# Reshaping a nanobody against sulfhydryl oxidase

The starting design was a 121-residue nanobody that lay against a mostly helical face of sulfhydryl oxidase, touching it with all three CDR loops and part of its framework.

Target sequence: MHSGCPLNRRELGRASWAFLHTMAAFYPEEATPEKQKEMEEFMWTFASVYPCGYCGDTTWQEMMRHPPQVKTRSEFTQWMCELHNEVNDRLGKEQFDCSKVEERWRTGPPDGSCK

Starting nanobody: QVQLVESGGGLVQAGGSLRLSCAASGYTGKYYAMGWFRQAPGKEREGVAAMRESDGSLLYADSVKGRFTISRDKGKNTVYLQMDSLKPEDTATYYCAALPLKPGGRISIQWGQGTQVTVSS

Folding the sequences together gives this model.
Amino acid sequence: MHSGCPLNRRELGRASWAFLHTMAAFYPEEATPEKQKEMEEFMWTFASVYPCGYCGDTTWQEMMRHPPQVKTRSEFTQWMCELHNEVNDRLGKEQFDCSKVEERWRTGPPDGSCK
Amino acid sequence: QVQLVESGGGLVQAGGSLRLSCAASGYTGKYYAMGWFRQAPGKEREGVAAMRESDGSLLYADSVKGRFTISRDKGKNTVYLQMDSLKPEDTATYYCAALPLKPGGRISIQWGQGTQVTVSS
Repeated sequence: MHSGCPLNRRELGRASWAFLHTMAAFYPEEATPEKQKEMEEFMWTFASVYPCGYCGDTTWQEMMRHPPQVKTRSEFTQWMCELHNEVNDRLGKEQFDCSKVEERWRTGPPDGSCK
Repeated sequence: QVQLVESGGGLVQAGGSLRLSCAASGYTGKYYAMGWFRQAPGKEREGVAAMRESDGSLLYADSVKGRFTISRDKGKNTVYLQMDSLKPEDTATYYCAALPLKPGGRISIQWGQGTQVTVSS
């Protein structure tokens, strides 16, 4: 936290998405059935406790339409990106290219410009 | 612990109707939501209609709005999907889903075995 002030809704959203995308990027390449159930329950529970009623309602609606895909890292990272893009679309924000999720959240650009 | 049994699927001509039922048993706690999903061959499972228990909110996929109606019995262990004006595109296996609230406020999703709906042109 920068100033000792509580995060506003936009700042919390950015932090939350950064966590979720990073979590997905480091998910097992092939998840065990136990890990799959654990992550499925986490995603539903996360949406239900998120401290913004409208944000939580939007997320639950999109998760009802497209439930968490938790069998593999590839599926989960794609699902997370698509969820984020649906939320961004409702907010009039730019779409992220979901083919770039590993670069964006795990490995960095191929030119090595991130230290 | 929740057991979900779907019924009411079958073969129907385009423009026809079917009513799906889903009986829930084996769980006496609260649900976060209940709903219907479908999966066509080669496609991901997608939500069709859902009902959130806390406030009665309804959700429909855009492709089924005005044609499908989700409802629930008073007494509350059975959820229905009335499907009218069926199209060949509605052909899929339809799954009932329940999201029970578990201790500690955790939510999971439980699936039925599915019932086939085939809409011929």

Residues are numbered sequentially along each chain, without an antibody scheme. CDR3 met the target around Glu41, Trp44 and Thr45, while CDR1 and CDR2 gathered around its Trp60, and the framework reached its Met64 and Pro67. All structures and effects on binding described here were computed predictions, not measurements. Each variant was built on the best design so far, which we will call the baseline.

## 1. Y32M/R52V

Binder Tyr32 in CDR1 and Arg52 in CDR2 both rested on target Trp60, and Arg52 formed a salt bridge with target Asp57. The predicted effect of replacing them was about neutral, so the baseline stayed.

Both new residues still met Trp60, and Val52 reached target Gln61. New packing may have offset the loss of this salt bridge and of another between binder Lys102 and target Glu41.

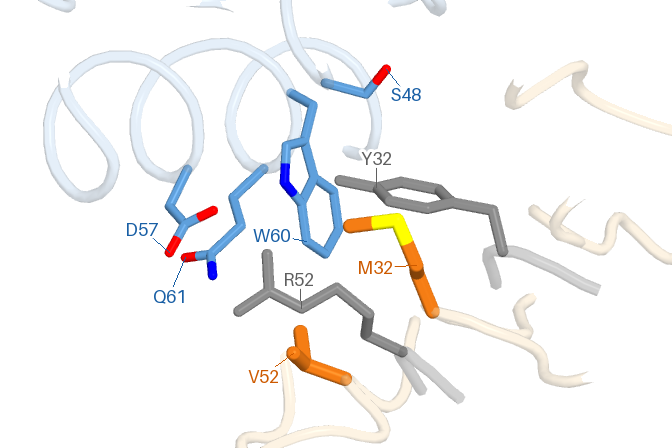
Y32M/R52V beside target Asp57, Trp60 and Gln61, with old side chains gray, new ones orange and target residues blue. Here and below, any dashes link polar atoms that lie close in one sampled model; a bond that most other predictions lack is treated as absent in the text.

## 2. Y32N/R52E

The same neighbors of target Trp60 became an amide and an acid. This variant was expected to be a far weaker binder and was dropped.

No reliable pose emerged, though a glutamate facing target Asp57 would plausibly be repelled.

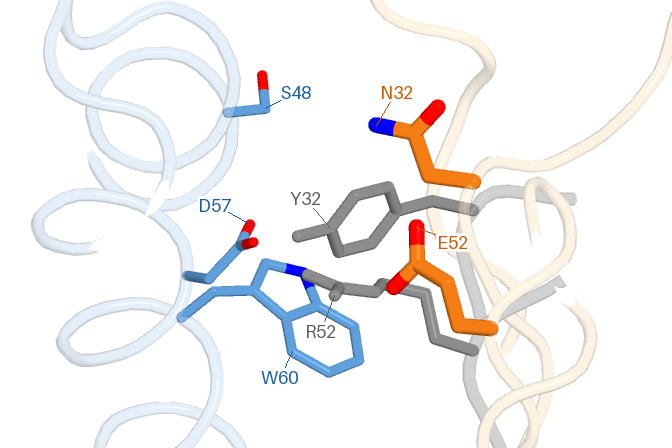
Y32N/R52E near target Ser48, Asp57 and Trp60.

## 3. Y32T/I107L/S108K

Here Tyr32, on target Trp60, changed along with two CDR3 residues. Ile107 lay against target Trp44 and made a backbone hydrogen bond to Thr45, while Ser108 touched target Glu41. The predicted effect was negative.

With the pose uncertain, the cost could not be traced to any one mutation.

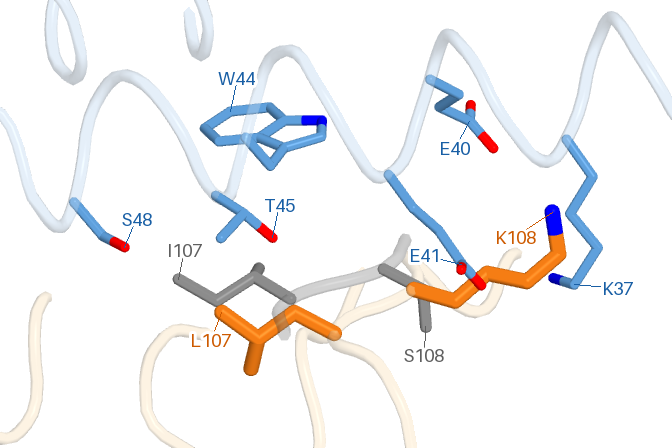
I107L/S108K laid onto the baseline pose, near target Lys37, Glu41, Trp44 and Thr45.

## 4. R52D/I107V

Aspartate replaced the arginine paired with target Asp57, and valine shortened the isoleucine on target Trp44. A weaker binder was expected.

Again the nanobody could not be placed with confidence. Charge repulsion, reduced packing or both may have contributed.

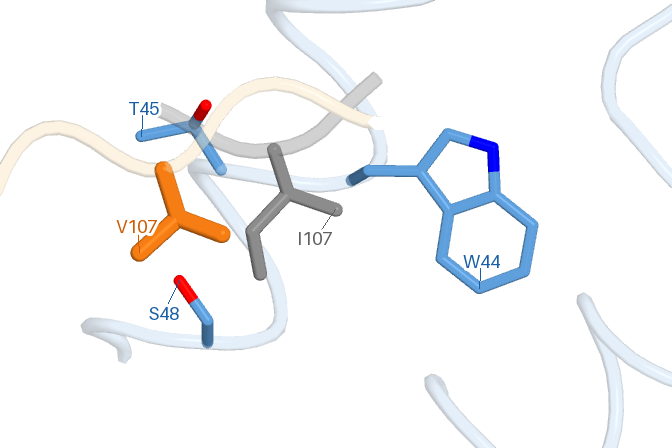
I107V beside target Trp44, Thr45 and Ser48.

## 5. G105I/I107R

In CDR3, Gly105, which only grazed target Thr45 and Ser48, gained a branched side chain, and Ile107, on target Trp44, became charged. The predicted effect was negative, leaving the starting design as the baseline.

The new contacts were uncertain, but the loop may need glycine's flexibility, isoleucine's nonpolar shape or both.

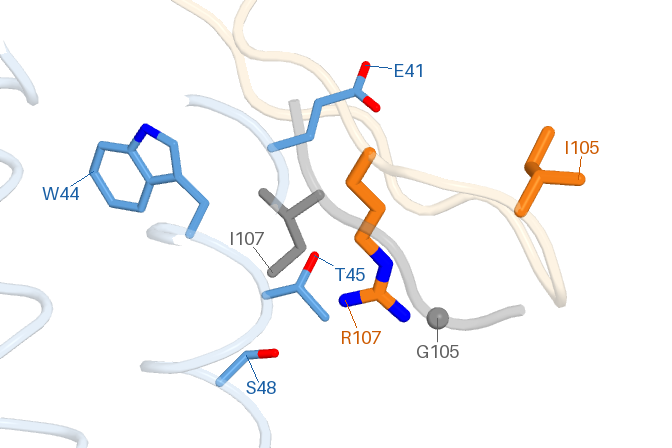
G105I/I107R laid onto the baseline pose, near target Trp44, Thr45 and Ser48.

## 6. L99W/R106L

CDR3 Leu99 sat against target Trp44 and Met64, and Arg106 formed a salt bridge with target Glu41. The variant was expected to be a stronger binder and became the baseline.

Trp99 kept leucine's partners and also reached target Trp60. Leu106 gave up the salt bridge, and contacts with target Arg65 disappeared, including an unfavorable approach by binder Lys65. The broad indole ring probably suited this hydrophobic patch, although neither mutation was tested alone.

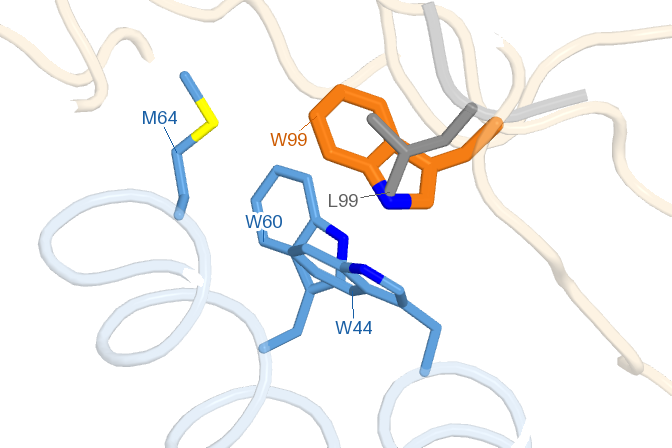
L99W among target Trp44, Trp60 and Met64.

## 7. Y32T/L59Y

In this baseline, Tyr32 hydrogen-bonded to target Asp57 and touched Trp60, while CDR2 Leu59 lay across target Trp60, Gln61 and Met64. The predicted effect was positive, and both mutations were carried forward.

Thr32 made no lasting contact, whereas Tyr59 met the same residues as leucine, perhaps covering them better with its ring. Farther away, binder Ser108 and the Ile109 backbone gained hydrogen bonds to target Lys37.

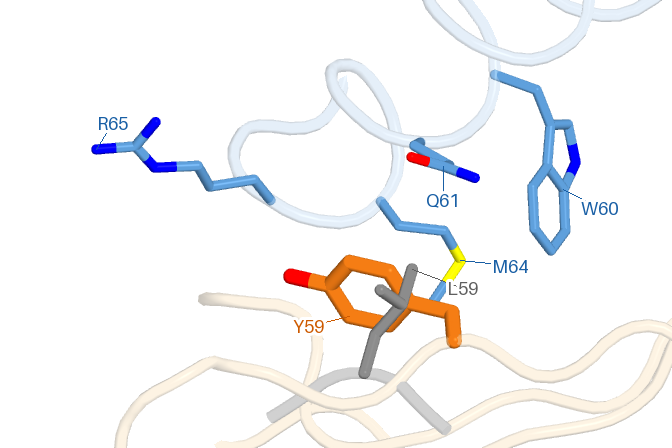
L59Y beside target Trp60, Gln61 and Met64.

## 8. Y59M/G105R

Methionine replaced the tyrosine on target Trp60, Gln61 and Met64, and arginine replaced the glycine skimming target Thr45. The predicted effect was strongly negative.

Met59 kept those neighbors, but Arg105 found no steady partner, and polar links to target Lys37, Glu41 and His66 were lost. Removing the ring or restricting the loop may have shifted the fit.

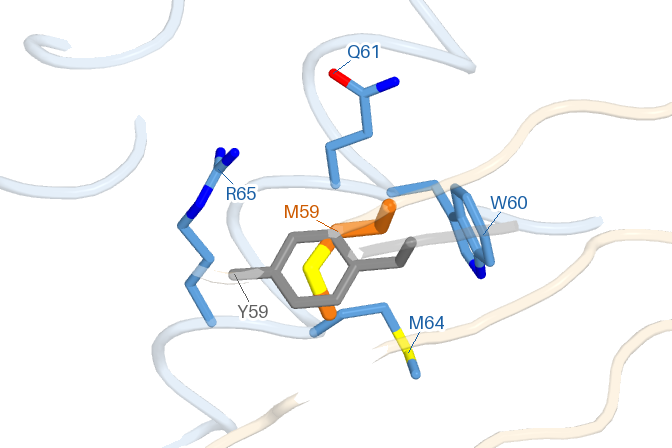
Y59M near target Trp60, Gln61 and Met64.

## 9. W99F/I109L

Trp99 contacted target Trp44 and Met64. CDR3 Ile109 touched target Glu40 and Trp44, with a backbone hydrogen bond to Lys37. Predicted binding was essentially unchanged, and the baseline stood.

Phe99 retained only Trp44, while Leu109 retained Glu40 and the hydrogen bond. A smaller aromatic ring thus seemed tolerable at position 99.

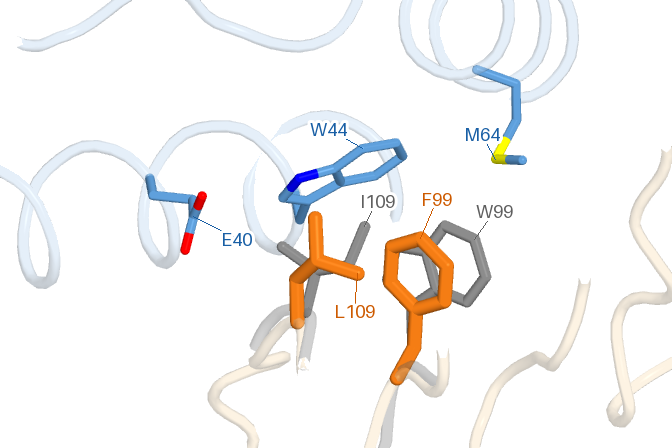
W99F/I109L with target Glu40, Trp44 and Met64.

## 10. R52G/Y59R

This variant removed the side chain bridging to target Asp57 and put arginine in place of the tyrosine on target Trp60, Gln61 and Met64. It was expected to be a much weaker binder.

There was no dependable pose. Both old residues had covered Trp60, so losing that packing was a plausible cause.

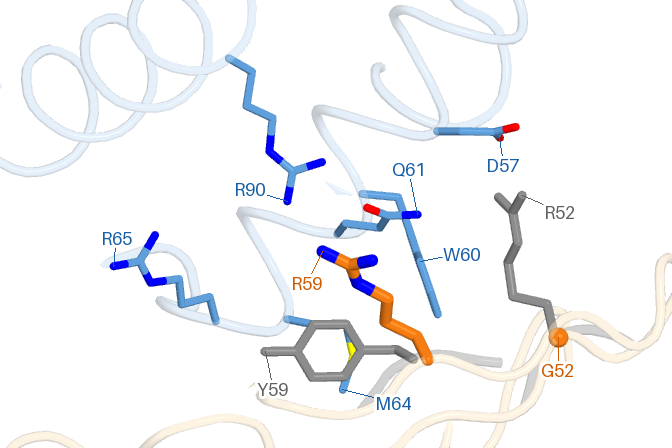
R52G/Y59R laid onto the baseline pose, near target Asp57, Trp60, Met64 and Arg65.

## 11. Y59L/L106R

Tyr59, on the target's Trp60 patch, and Leu106, brushing target Glu41 and Thr45, returned to their starting identities. The predicted effect was large and negative.

Arg106 recovered its salt bridge with Glu41, but Leu59 touched only target Met64, and the hydrogen bonds to target Lys37 vanished. The charge pair apparently could not repay those losses.

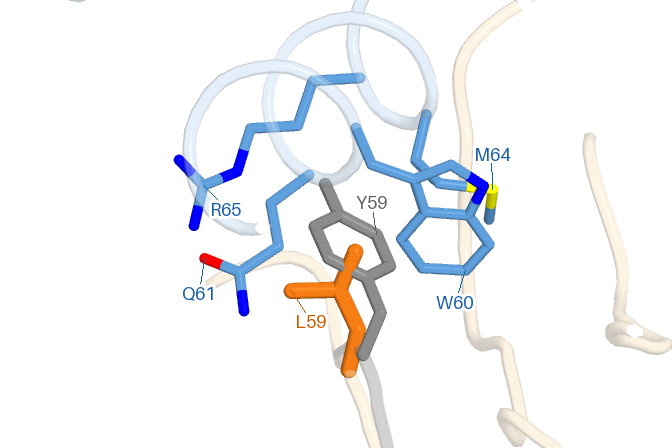
Y59L beside target Trp60, Gln61 and Met64.

## 12. Y59L/L106F

Tyr59 on that patch again became leucine, while Leu106, loosely beside target Glu41 and Thr45, became phenylalanine. A far weaker binder was expected here too.

Leu59 lost target Met64, and Phe106 remained barely engaged. Together, these two variants suggested that the tyrosine mattered, without isolating it.

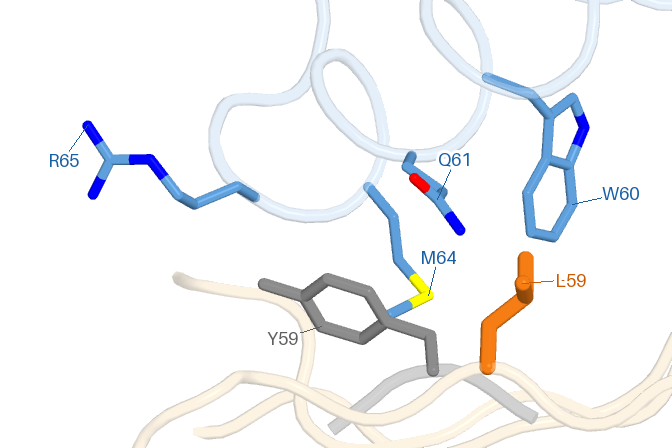
Y59L with target Trp60, Gln61, Met64 and Arg65.

## 13. G105H/I109V

Histidine replaced Gly105 near target Thr45, and valine shortened Ile109, which contacted target Lys37, Glu40 and Trp44. The predicted effect was negative.

His105 found no consistent contact, Val109 kept only Glu40, and binder Ser108 also let go of Lys37. Either mutation could have unsettled CDR3.

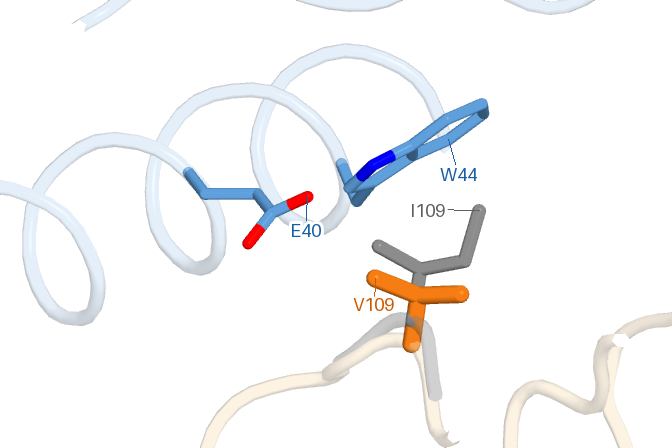
I109V near target Glu40 and Trp44.

## 14. W99V/I107W

Trp99, on target Trp44 and Met64, shrank, while Ile107, with its backbone hydrogen bond to target Thr45, grew. The result was expected to be a much weaker binder.

The pose was unresolved. Valine may have left a gap, or the new tryptophan may have crowded the helix.

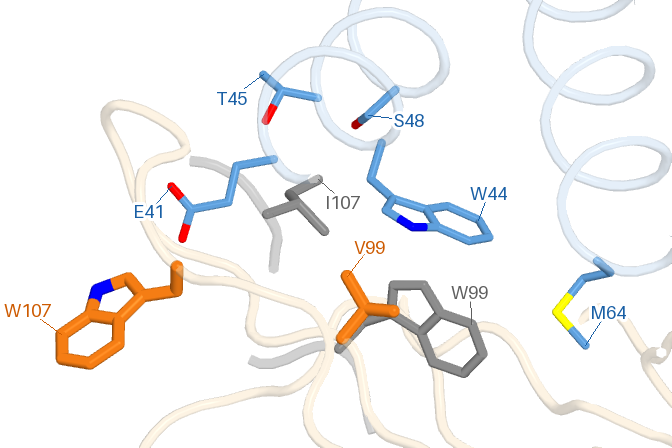
W99V/I107W laid onto the baseline pose, near target Trp44, Thr45 and Met64.

## 15. L58I/L106I

Two leucines became isoleucines: CDR2 Leu58, which had no regular target contact, and Leu106, which grazed target Glu41 and Thr45. The predicted effect was positive, making this the new baseline.

Ile58 stayed out of contact, but Ile106 settled against Glu41. Branching nearer the backbone may have improved that fit, though an indirect contribution from Ile58 remained possible.

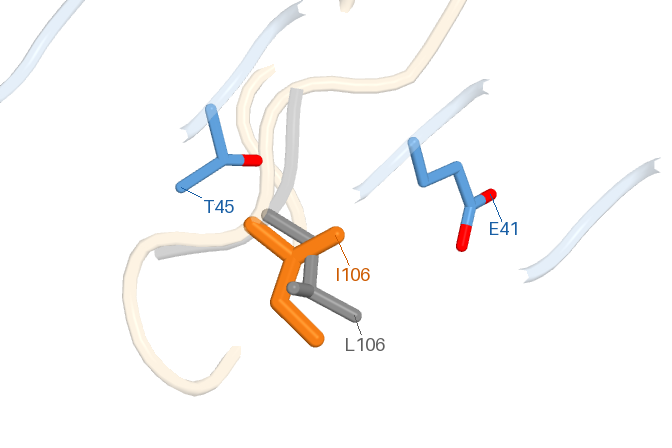
L106I beside target Glu41 and Thr45.

## 16. S108A/I109L

Ser108 now hydrogen-bonded to target Lys37 and Glu41, and Ile109 still contacted target Lys37, Glu40 and Trp44. Changing both was expected to give a weaker binder.

Their packing survived, but their hydrogen bonds did not. Since I109L had been tolerated in variant 9, the missing serine hydroxyl was the likelier cause.

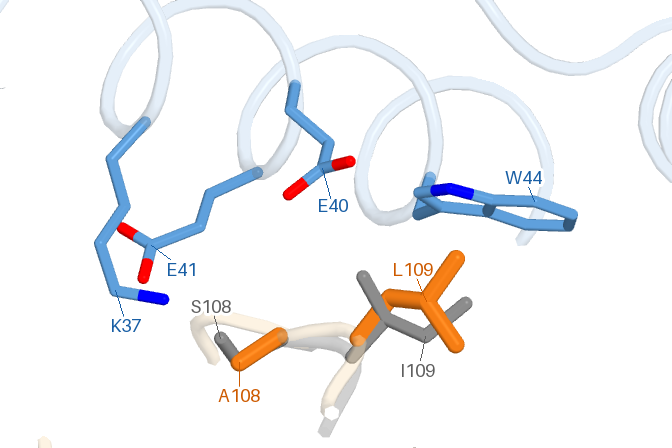
S108A/I109L with target Lys37, Glu40, Glu41 and Trp44.

## 17. Y59W/I107R

Tyr59, on target Trp60, Gln61 and Met64, took a larger ring, and Ile107, on target Trp44, took a charge. The predicted effect was sharply negative.

Trp59 traded Trp60 for target Arg65. Arg107 kept the backbone bond to target Thr45 but left Trp44, and neighboring CDR3 contacts fell away. Poorer packing at either position could explain the result.

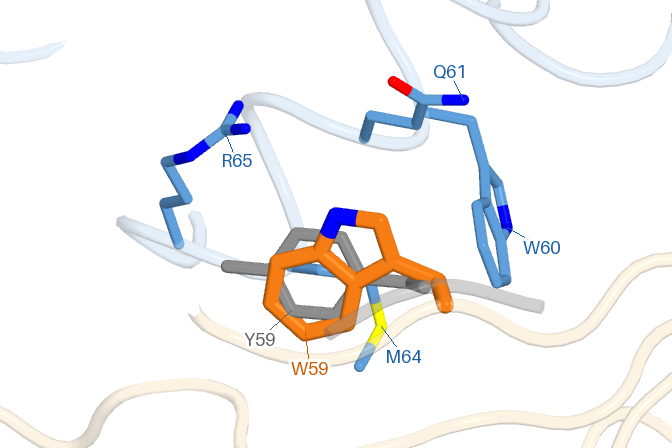
Y59W near target Trp60, Gln61, Met64 and Arg65.

## 18. S57K/P100L/I109L

Neither CDR2 Ser57 nor CDR3 Pro100 steadily touched the target, while Ile109 contacted its Lys37, Glu40 and Trp44. This variant was expected to be a stronger binder and was kept.

Binder Lys57 lay against target Asp57 and Trp60, Leu100 remained out of contact, and Leu109 kept only Trp44. Lysine's long chain and positive tip plausibly suited that aromatic and acidic spot, which binder Asp55 now also approached, but its contribution was not isolated.

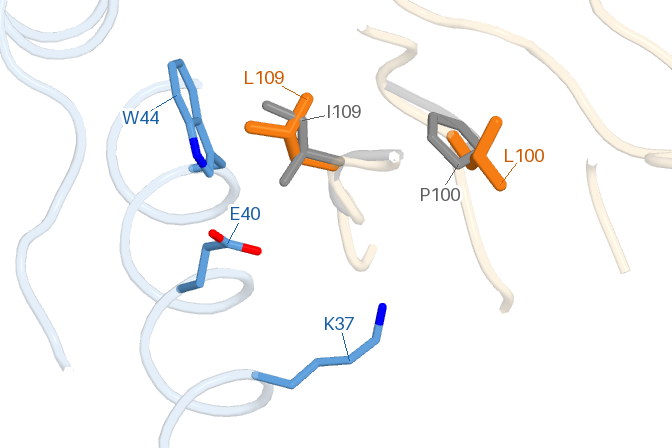
P100L/I109L with target Lys37, Glu40 and Trp44.

## The best design and what this target wants

Variant 18 was the best overall and was expected to be a far stronger binder than the start. It carried Y32T/S57K/L58I/L59Y/L99W/P100L/R106I/I109L, and its interface was predicted with confidence.

Final nanobody: QVQLVESGGGLVQAGGSLRLSCAASGYTGKYTAMGWFRQAPGKEREGVAAMRESDGKIYYADSVKGRFTISRDKGKNTVYLQMDSLKPEDTATYYCAAWLLKPGGIISLQWGQGTQVTVSS

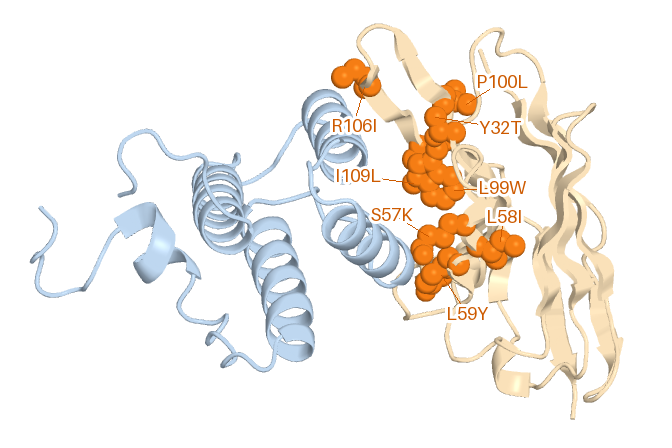
The final complex, with the target pale blue, the binder pale orange and side chains that differ from the start as orange spheres.

The predictions favored covering the target's Trp44, Trp60 and Met64 with well-fitted nonpolar surface. On the binder, that meant tyrosine at 59, an aromatic ring at 99, isoleucine at 107 and isoleucine or leucine at 109, supported by Phe37 and Ala50. Around this core, they favored binder Arg52 and Lys57 near target Asp57, and binder Lys102, Ile106 and the Ser108 hydroxyl at target Glu41.

Because mutations always came in groups, the cautions are inferences. The predictions argued against giving the binder an acid at 52, replacing Gly105, Tyr59 or Ile107, removing the hydroxyl at 108, or shrinking 99 or 109 to valine. An individual salt bridge could be spared when packing held, but restoring one did not rescue a poorer fit.